# Editing an antibody Fv against a butterfly Cks protein

A phenylalanine on a short target helix sat at the centre of this site, ringed by hydrophobic side chains from both antibody chains. The target was the cyclin-dependent kinases regulatory subunit (Cks) of Bicyclus anynana. Every structure and every effect on binding came from a computational model, with nothing measured.

Target sequence: MASDITHSYTYEDNEYKYMHVSVSLSLRRKIPKDRLMTETEWRFLGVMLPAGWEHYMIHRPEPHILLFRCKKNK

Starting Fv: VH: EVKLVESGGGLVQPGGSLKLSCATSGFTFSSSHMYWVRQNSEKRLEWVAFITFDGELQFYADIVKGRFTISRDNAKNTLYLQMSRLKSEDTAMYYCTRGRRLYSASGGKVDAIDDWGQGTLVTVSA VL: DIQMTQTTSSLSASLGDRVTISCRASQDIYNNLNWYQQKPDGTVKLLIFYASNLHSGVPSRFSGSGSGTDYSLTISNLEQEDIATYFCQQDFQAPLTFGGGTKLEIL

Predicted starting complex, target first:
């Protein structure tokens, strides 16, 4: 299950840090179909990010790629 | 003002079934993730199941997968746990619990289990 | 799975004392650590969330500290109502897991 979650590079703009998290086929049915995941949901899925990160956008072409961001301090 | 009231516990034979209910009031049920947590006779707490606020997703502890089903009726503000093929190790006090988004002193958002009911006792005995 | 260990299962103290209850995780949980109080009547309340944040309505004599794998709950100026069992719990990853509890008794 740890190998079922892959974290991408981090990139950022003036306001946020961003990351992509890819999940395996076996986990795809545990992704809500038409809404963003809450923190509890992606923690139960197995995504291991610090507090403050959020699932912020659904990537329709590849829905197994989860798009996360975290507000930068200041 | 938040109330979580479990019911449906009782004495059952191994292999038997029970359905637990949790009636809720004092908060917006349809906006809260819900959990079942159990406490055995040795006082160990164990997470059993989790259901998302809208009921779309369910997650289970490995030891109950395939035997227990968590569900919710948002129109009735009620959480359920259907238990089947019960074993002696399922004997416990079962708690209905409510997830909440809380804010840390630094302003970050975190989810946590907040409110707990009084529990309902399930005893599985030959 | 992340195992949570509270090595002290029972603790006795006097009114007015300061007590510290320890909790260790089997791996880093990045402050995703909550503390719960279970009274003798079975009532369970959240005391501390995210390692060190005092939950609303909880007396300020409770505090949480720690990081990484090692966490502590401190109760200063112990009162009679603090007779309870205290559990740590991690919510960094599923399955959610609890420590074995530390029962606090007042002498």
């Amino acid at each position: 299950m740890a190998s079922d979650i892959t974290h991408s590079y981090t990139y950022e703009d003036n306001e946020y840090k961003y990351m992509h998290v890819s999940v395996s086929l076996s986990l795809r049915r545990k992704i809500p179909k038409d809404r963003l995941m809450t923190e509890t949901e992606w923690r139960f899925l197995g995504v291991m990010l610090p507090a403050g990160w959020e699932h912020y956008m659904i990537h329709r072409p590849e829905p197994h790629i989860l798009l996360f961001r975290c507000k930068k301090n200041k | 003002e938040v109330k979580l009231v479990e019911s449906g516990g009782g004495l059952v034979q191994p292999g038997g079934s029970l359905k637990l209910s949790c009636a809720t009031s004092g908060f917006t049920f349809s906006s809260s993730h819900m959990y079942w947590v159990r406490q055995n006779s040795e006082k160990r707490l164990e997470w059993v199941a989790f259901i998302t606020f809208d009921g779309e997703l369910q997650f289970y502890a490995d030891i109950v997968k395939g035997r227990f089903t968590i569900s919710r009726d948002n129109a009735k503000n009620t959480l359920y746990l259907q238990m089947s093929r019960l074993k002696s190790e399922d004997t416990a006090m079962y708690y209905c619990t409510r997830g909440r988004r809380l804010y840390s002193a630094s302003g970050g958002k975190v989810d946590a289990i907040d409110d707990w009911g009084q529990g309902t006792l399930v005893t599985v005995s030959a | 799975d992340i195992q949570m260990t509270q090595t002290t299962s029972s603790l006795s103290a006097s009114l007015g004392d300061r007590v510290t209850i320890s909790c260790r995780a089997s791996q880093d949980i990045y402050n995703n650590l909550n503390w719960y109080q279970q009274k003798p009547d079975g009532t369970v309340k959240l005391l501390i969330f995210y390692a060190s944040n005092l939950h609303s309505g909880v007396p300020s004599r409770f505090s949480g500290s720690g990081s990484g794998t090692d966490y502590s709950l401190t109760i200063s100026n112990l009162e009679q109502e603090d007779i309870a069992t205290y559990f740590c719990q991690q919510d960094f990853q599923a399955p959610l897991t609890f420590g074995g509890g530390t029962k606090l008794e007042i002498l």

Numbering runs sequentially along each chain, without an antibody scheme. Binder residues are labelled heavy or light, and all others belong to the target. Each variant was compared with the incumbent, the best design up to that point.

## CDR-H2 and the target's basic edge

Lysine in place of heavy Leu57 sent computed binding sharply down. The leucine had rested against target Lys30 and Pro32. Lysine kept the Lys30 contact and hydrogen-bonded to the Arg29 backbone, but left Pro32. Trading nonpolar contact for a positive charge beside basic residues probably cost more than the new bond returned.

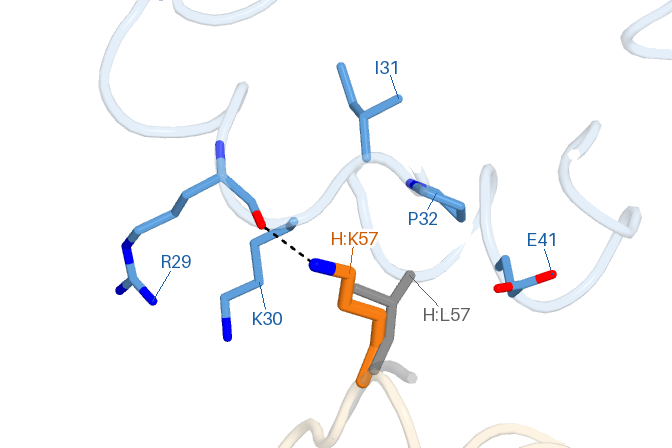
Lysine (orange) in place of heavy Leu57 (gray), with target residues including Arg29, Lys30 and Pro32 in blue. Dashes in these pictures mark polar contacts in a single prediction; the discussion ignores those that don't recur across predictions.

Tyrosine in place of heavy Phe53 was predicted to be harmless, with no gain. Both rings lay against target Arg35, and the hydroxyl added a hydrogen bond to it. Such a bond may only replace one with water.

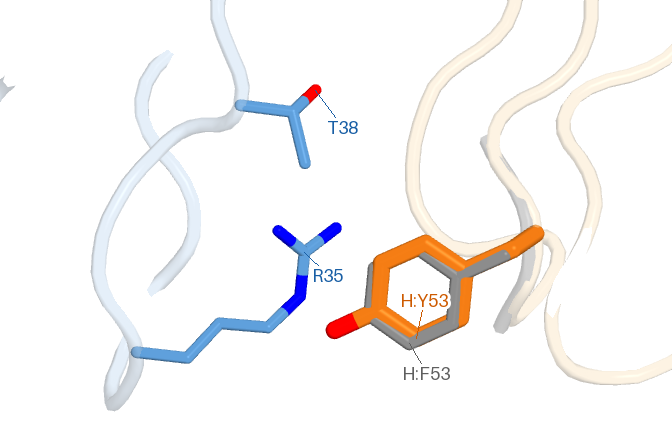
Tyrosine in place of heavy Phe53, with target Arg35 and Thr38.

## The pocket around target Phe44

Asparagine in place of light Asp91, in CDR-L3, left computed binding about level. Either residue only grazed target Arg43, so the negative charge seemed to contribute little.

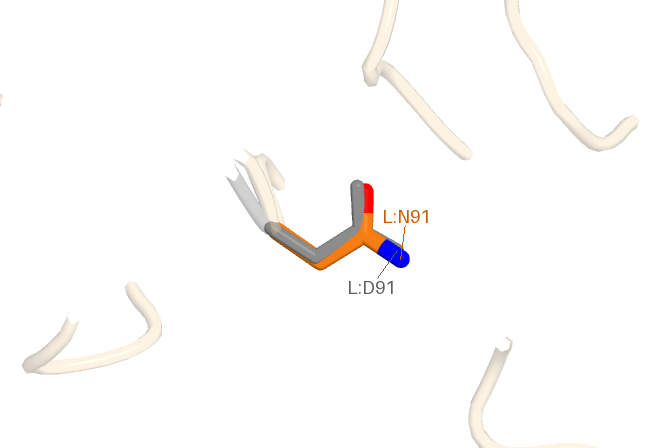
Asparagine in place of light Asp91, with no target residue near enough to draw.

With phenylalanine in place of light Ala94, the Fv was far less likely to bind, by the model. The alanine's methyl group had sat against target Phe44, and the variant could not be placed reliably on the target. A ring was plausibly too large for that space.

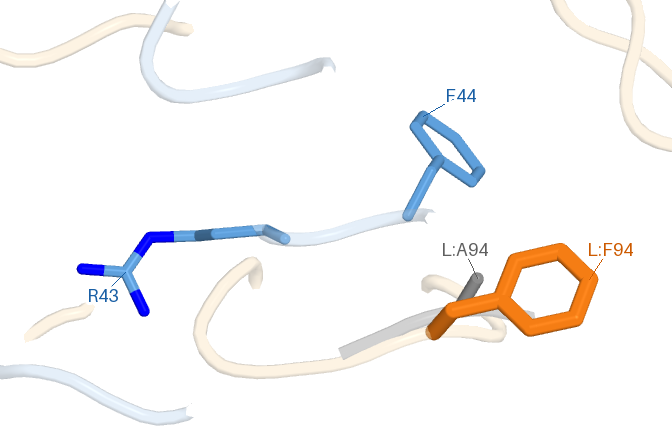
Phenylalanine in place of light Ala94, with target Arg43 and Phe44.

Aspartate in place of heavy Tyr35, in CDR-H1, underperformed badly in silico. The tyrosine had lined the pocket for Phe44, and again no dependable binding geometry emerged. Removing an aromatic wall and putting a charge beside a hydrophobic ring could both have hurt.

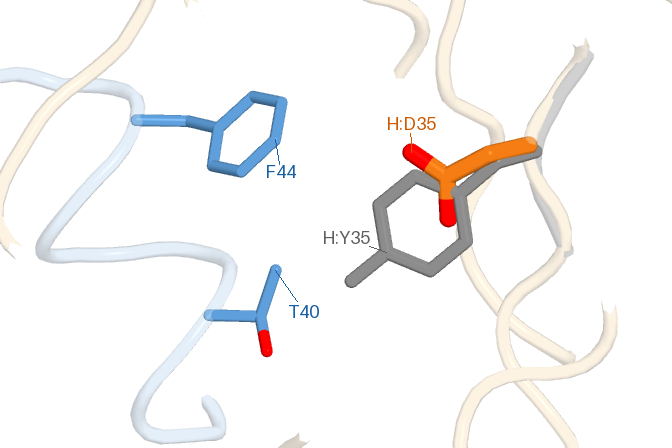
Aspartate in place of heavy Tyr35, with target Thr40 and Phe44.

Valine in place of heavy Phe50, in CDR-H2, made little difference to predicted binding. Valine gave up target Thr40 but still reached Phe44. Nearby, heavy Phe59 gained contact with Leu45 while heavy Glu56 lost its hold on the target, so gains and losses may have cancelled.

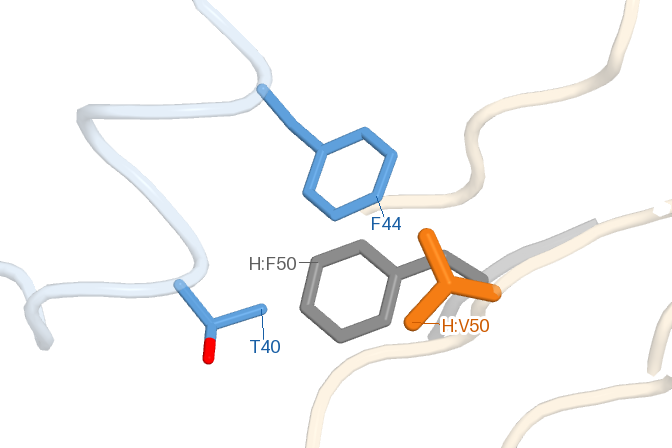
Valine in place of heavy Phe50, with target Thr40 and Phe44.

Leucine in place of light Phe92 was neutral in the model. It preserved both the backbone hydrogen bond to target Arg43 and the contact with Met48, neither of which appeared to need a ring. The starting design remained the incumbent.

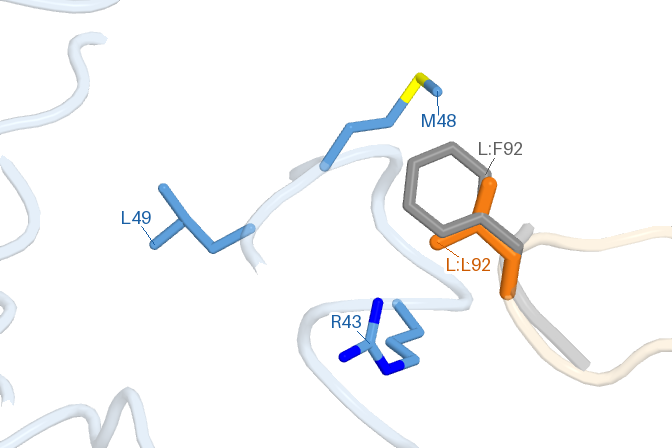
Leucine in place of light Phe92, with target Arg43, Met48 and Leu49.

## Along the central helix and the Arg35 loop

Serine in place of heavy Thr52, in CDR-H2, outperformed the incumbent in silico and was carried forward. Serine still touched target Glu41, and heavy Phe50 and heavy Leu57 now did too. Dropping a methyl group may have let the loop settle closer to the helix. That apparently outweighed heavy Asp54 nearing the like-charged Glu41 and heavy Glu56 losing its contacts with Pro32, Lys33 and Arg35.

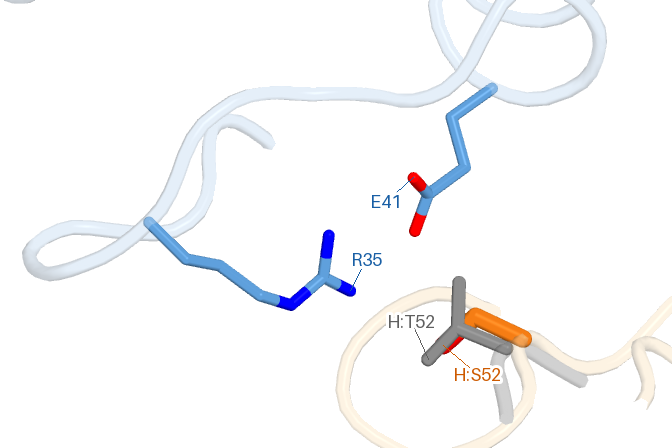
Serine in place of heavy Thr52, with target Arg35 and Glu41.

Computed binding held steady with glycine in place of light Ala94. Glycine only brushed Arg43 and Phe44, so the methyl contact looked dispensable. Together with the phenylalanine variant, this suggested that being small mattered most here. Alanine stayed.

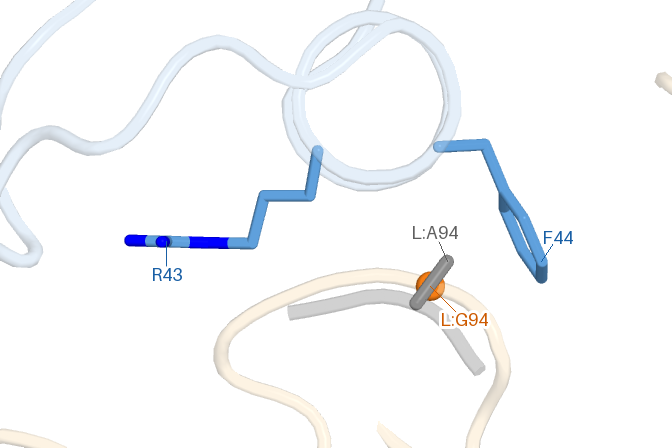
Glycine in place of light Ala94, with target Arg43 and Phe44.

Glutamine in place of heavy Asp111, in CDR-H3, was predicted to be harmful. Although close to the negative Glu39, the aspartate had made a backbone hydrogen bond to it and bonded to both the backbone and side chain of Thr40. Glutamine lost this network. A short carboxylate suits the exposed amides at the start of a helix, which likely outweighed the repulsion.

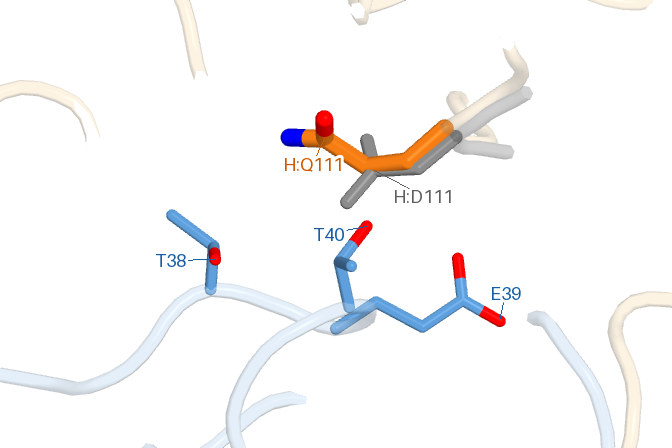
Glutamine in place of heavy Asp111, with target Thr38, Glu39 and Thr40.

Glutamate in place of heavy Asp54, in CDR-H2, lowered computed binding. It kept the salt bridge to target Arg35 and escaped the nearby charge of Glu41, so the local contacts did not explain the drop. Farther away, light Phe92 lost touch with Met48.

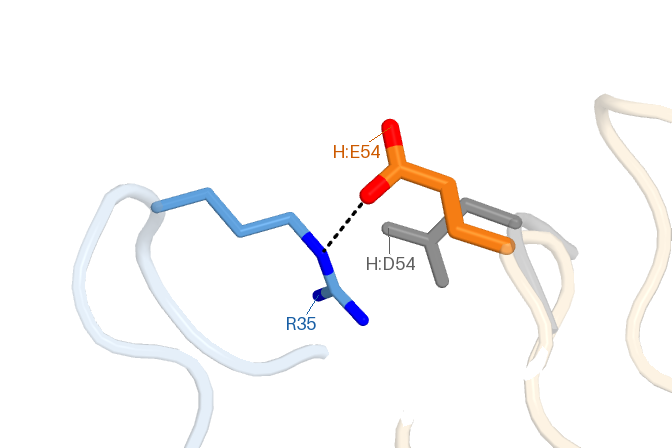
Glutamate in place of heavy Asp54, with target Arg35.

Glutamine in place of heavy Asp54 also underperformed in silico. It made no lasting target contact, and heavy Glu56 took over the Arg35 salt bridge while moving near Glu41. Since glutamate had fallen short too, aspartate's length may have mattered along with its charge.

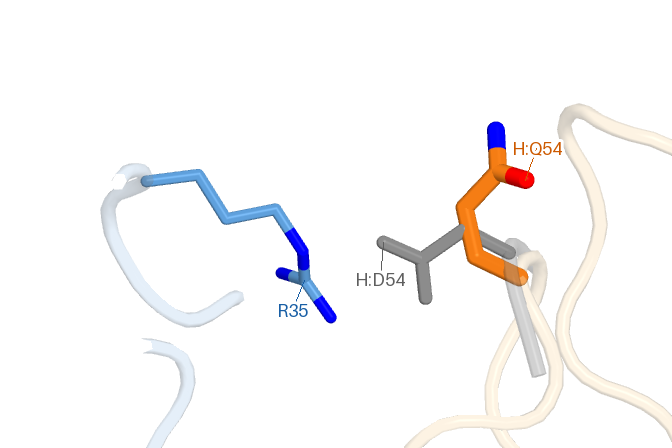
Glutamine in place of heavy Asp54, with target Arg35.

## The surface around target Lys30 and Pro32

Leucine in place of heavy Phe59 made the Fv much less likely to bind, by the model. This CDR-H2 ring had spanned target Lys30, Phe44 and Leu45, and leucine no longer reached Lys30. Heavy Leu57 also shifted off Pro32, and light Phe92 lost its hydrogen bond to Arg43. The ring may have set the seating of the whole Fv.

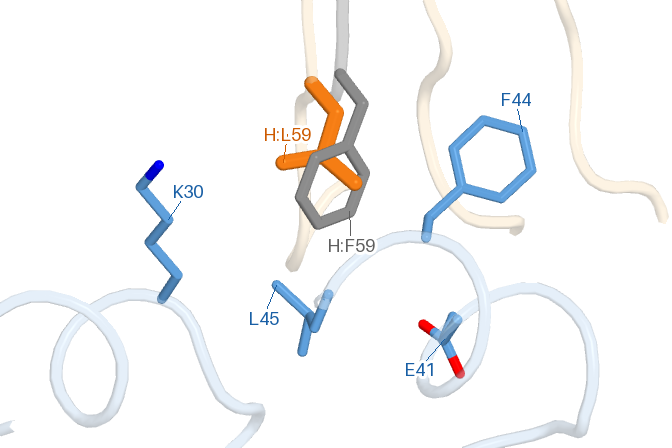
Leucine in place of heavy Phe59, with target Lys30, Phe44 and Leu45.

Phenylalanine in place of heavy Glu56 was predicted to be helpful, and this variant became the incumbent. The glutamate had only skimmed Pro32, Lys33 and Arg35, whereas the ring lay across Lys30, Ile31 and Pro32. Heavy Leu57 moved from Pro32 to Lys30. Despite its basic residues, this stretch seemed to reward cover for its nonpolar atoms.

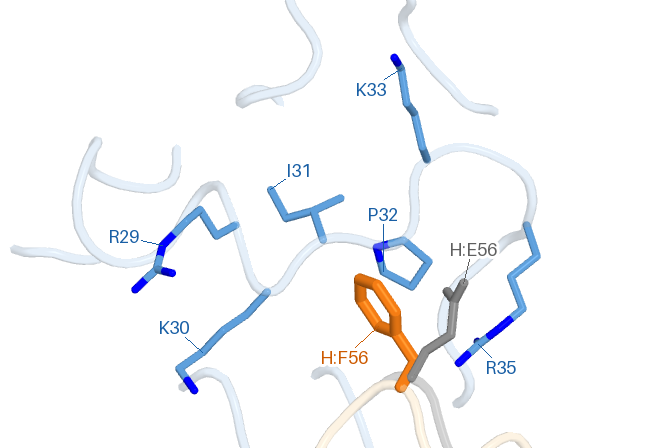
Phenylalanine in place of heavy Glu56, with target residues including Lys30, Ile31 and Pro32.

## CDR-H3, CDR-H1 and CDR-L1

With isoleucine in place of heavy Gly108, computed binding went up, and the edit was kept. The CDR-H3 glycine had made no stable contact, while isoleucine reached target Ala51. The gain probably came from extending the hydrophobic contact at the rim.

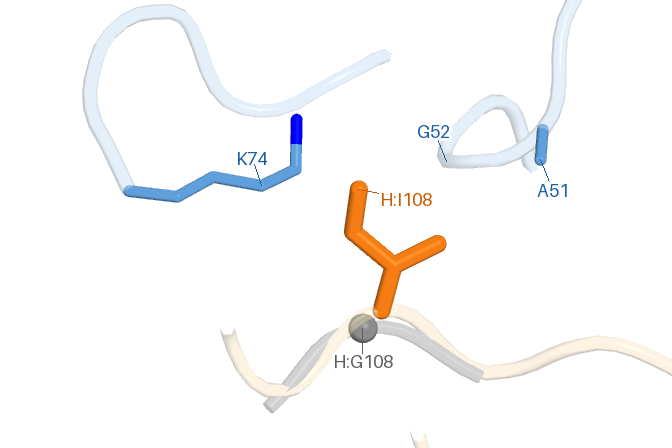
Isoleucine in place of heavy Gly108, with target Ala51, Gly52 and Lys74.

Lysine in place of heavy Ser31, in CDR-H1, performed about as well as the incumbent in silico. Neither residue engaged the target consistently, and heavy Phe59 lost its Leu45 contact at no evident cost.

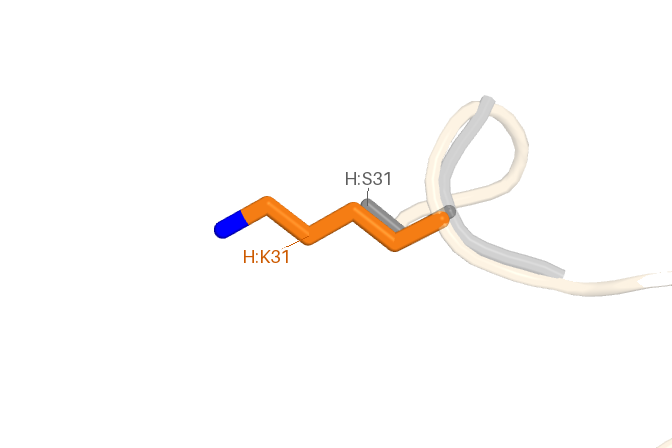
Lysine in place of heavy Ser31, with no target residue near enough to draw.

Lysine in place of light Asn31, in CDR-L1, likewise left predicted binding about unchanged. Like the asparagine, it found no steady partner, so the added charge presumably faced solvent. Heavy Phe59 again slipped off Leu45.

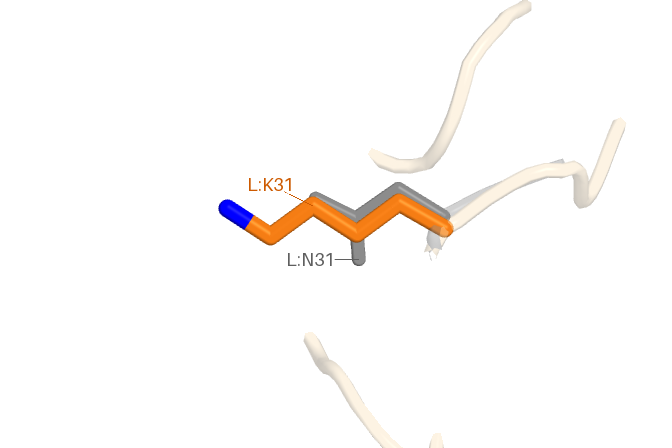
Lysine in place of light Asn31, with no target residue near enough to draw.

Tryptophan in place of heavy Tyr35 was predicted to be harmless but no improvement. The larger ring kept Phe44 and reached Thr40, while heavy His33 lost its Thr40 contact and packing at Leu45 and Met48 loosened. Set beside the aspartate variant, this suggested that either aromatic could serve as the pocket wall.

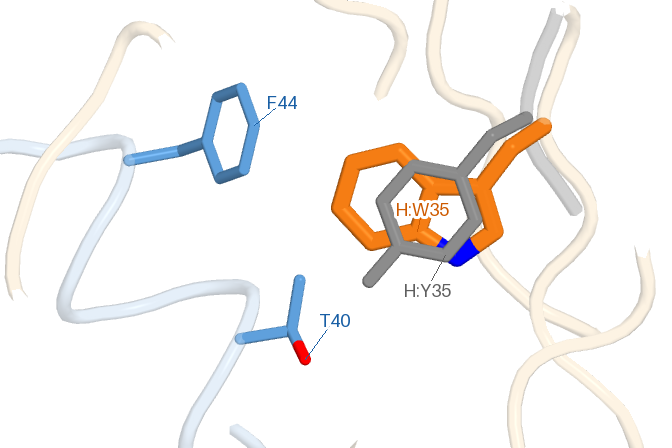
Tryptophan in place of heavy Tyr35, with target Thr40 and Phe44.

## The interface as a whole

The best design carried serine in place of heavy Thr52, phenylalanine in place of heavy Glu56 and isoleucine in place of heavy Gly108. It outperformed the starting Fv by a wide margin in silico, and its interface was predicted with confidence.

Final Fv: VH: EVKLVESGGGLVQPGGSLKLSCATSGFTFSSSHMYWVRQNSEKRLEWVAFISFDGFLQFYADIVKGRFTISRDNAKNTLYLQMSRLKSEDTAMYYCTRGRRLYSASGIKVDAIDDWGQGTLVTVSA VL: DIQMTQTTSSLSASLGDRVTISCRASQDIYNNLNWYQQKPDGTVKLLIFYASNLHSGVPSRFSGSGSGTDYSLTISNLEQEDIATYFCQQDFQAPLTFGGGTKLEIL

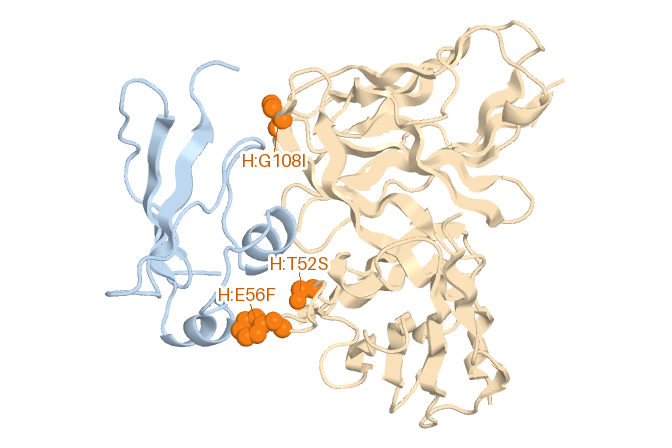
The final complex, with the target in pale blue, the binder in pale orange and the changed side chains as orange spheres.

The predictions favored a hydrophobic pocket for target Phe44, with an aromatic at heavy 35, phenylalanine at heavy 59 and a small residue at light 94. Heavy Trp47 and light Leu96 also lined it but were never varied. Smaller hydrophobic side chains were tolerated at heavy 50 and light 92.

Around the pocket, the model preferred nonpolar residues at heavy 56 and 57 against target Lys30 to Pro32, serine at heavy 52 beside Glu41, and isoleucine at heavy 108 over Ala51. Its preferred polar anchors were aspartates, at heavy 54 for Arg35 and at heavy 111 for Thr40.

The predictions argued against bulk at light 94, aspartate at heavy 35, lysine at heavy 57, shrinking heavy 59, and replacing either anchoring aspartate merely because a like charge sat nearby. Adding lysines that did not reach the target brought no predicted benefit.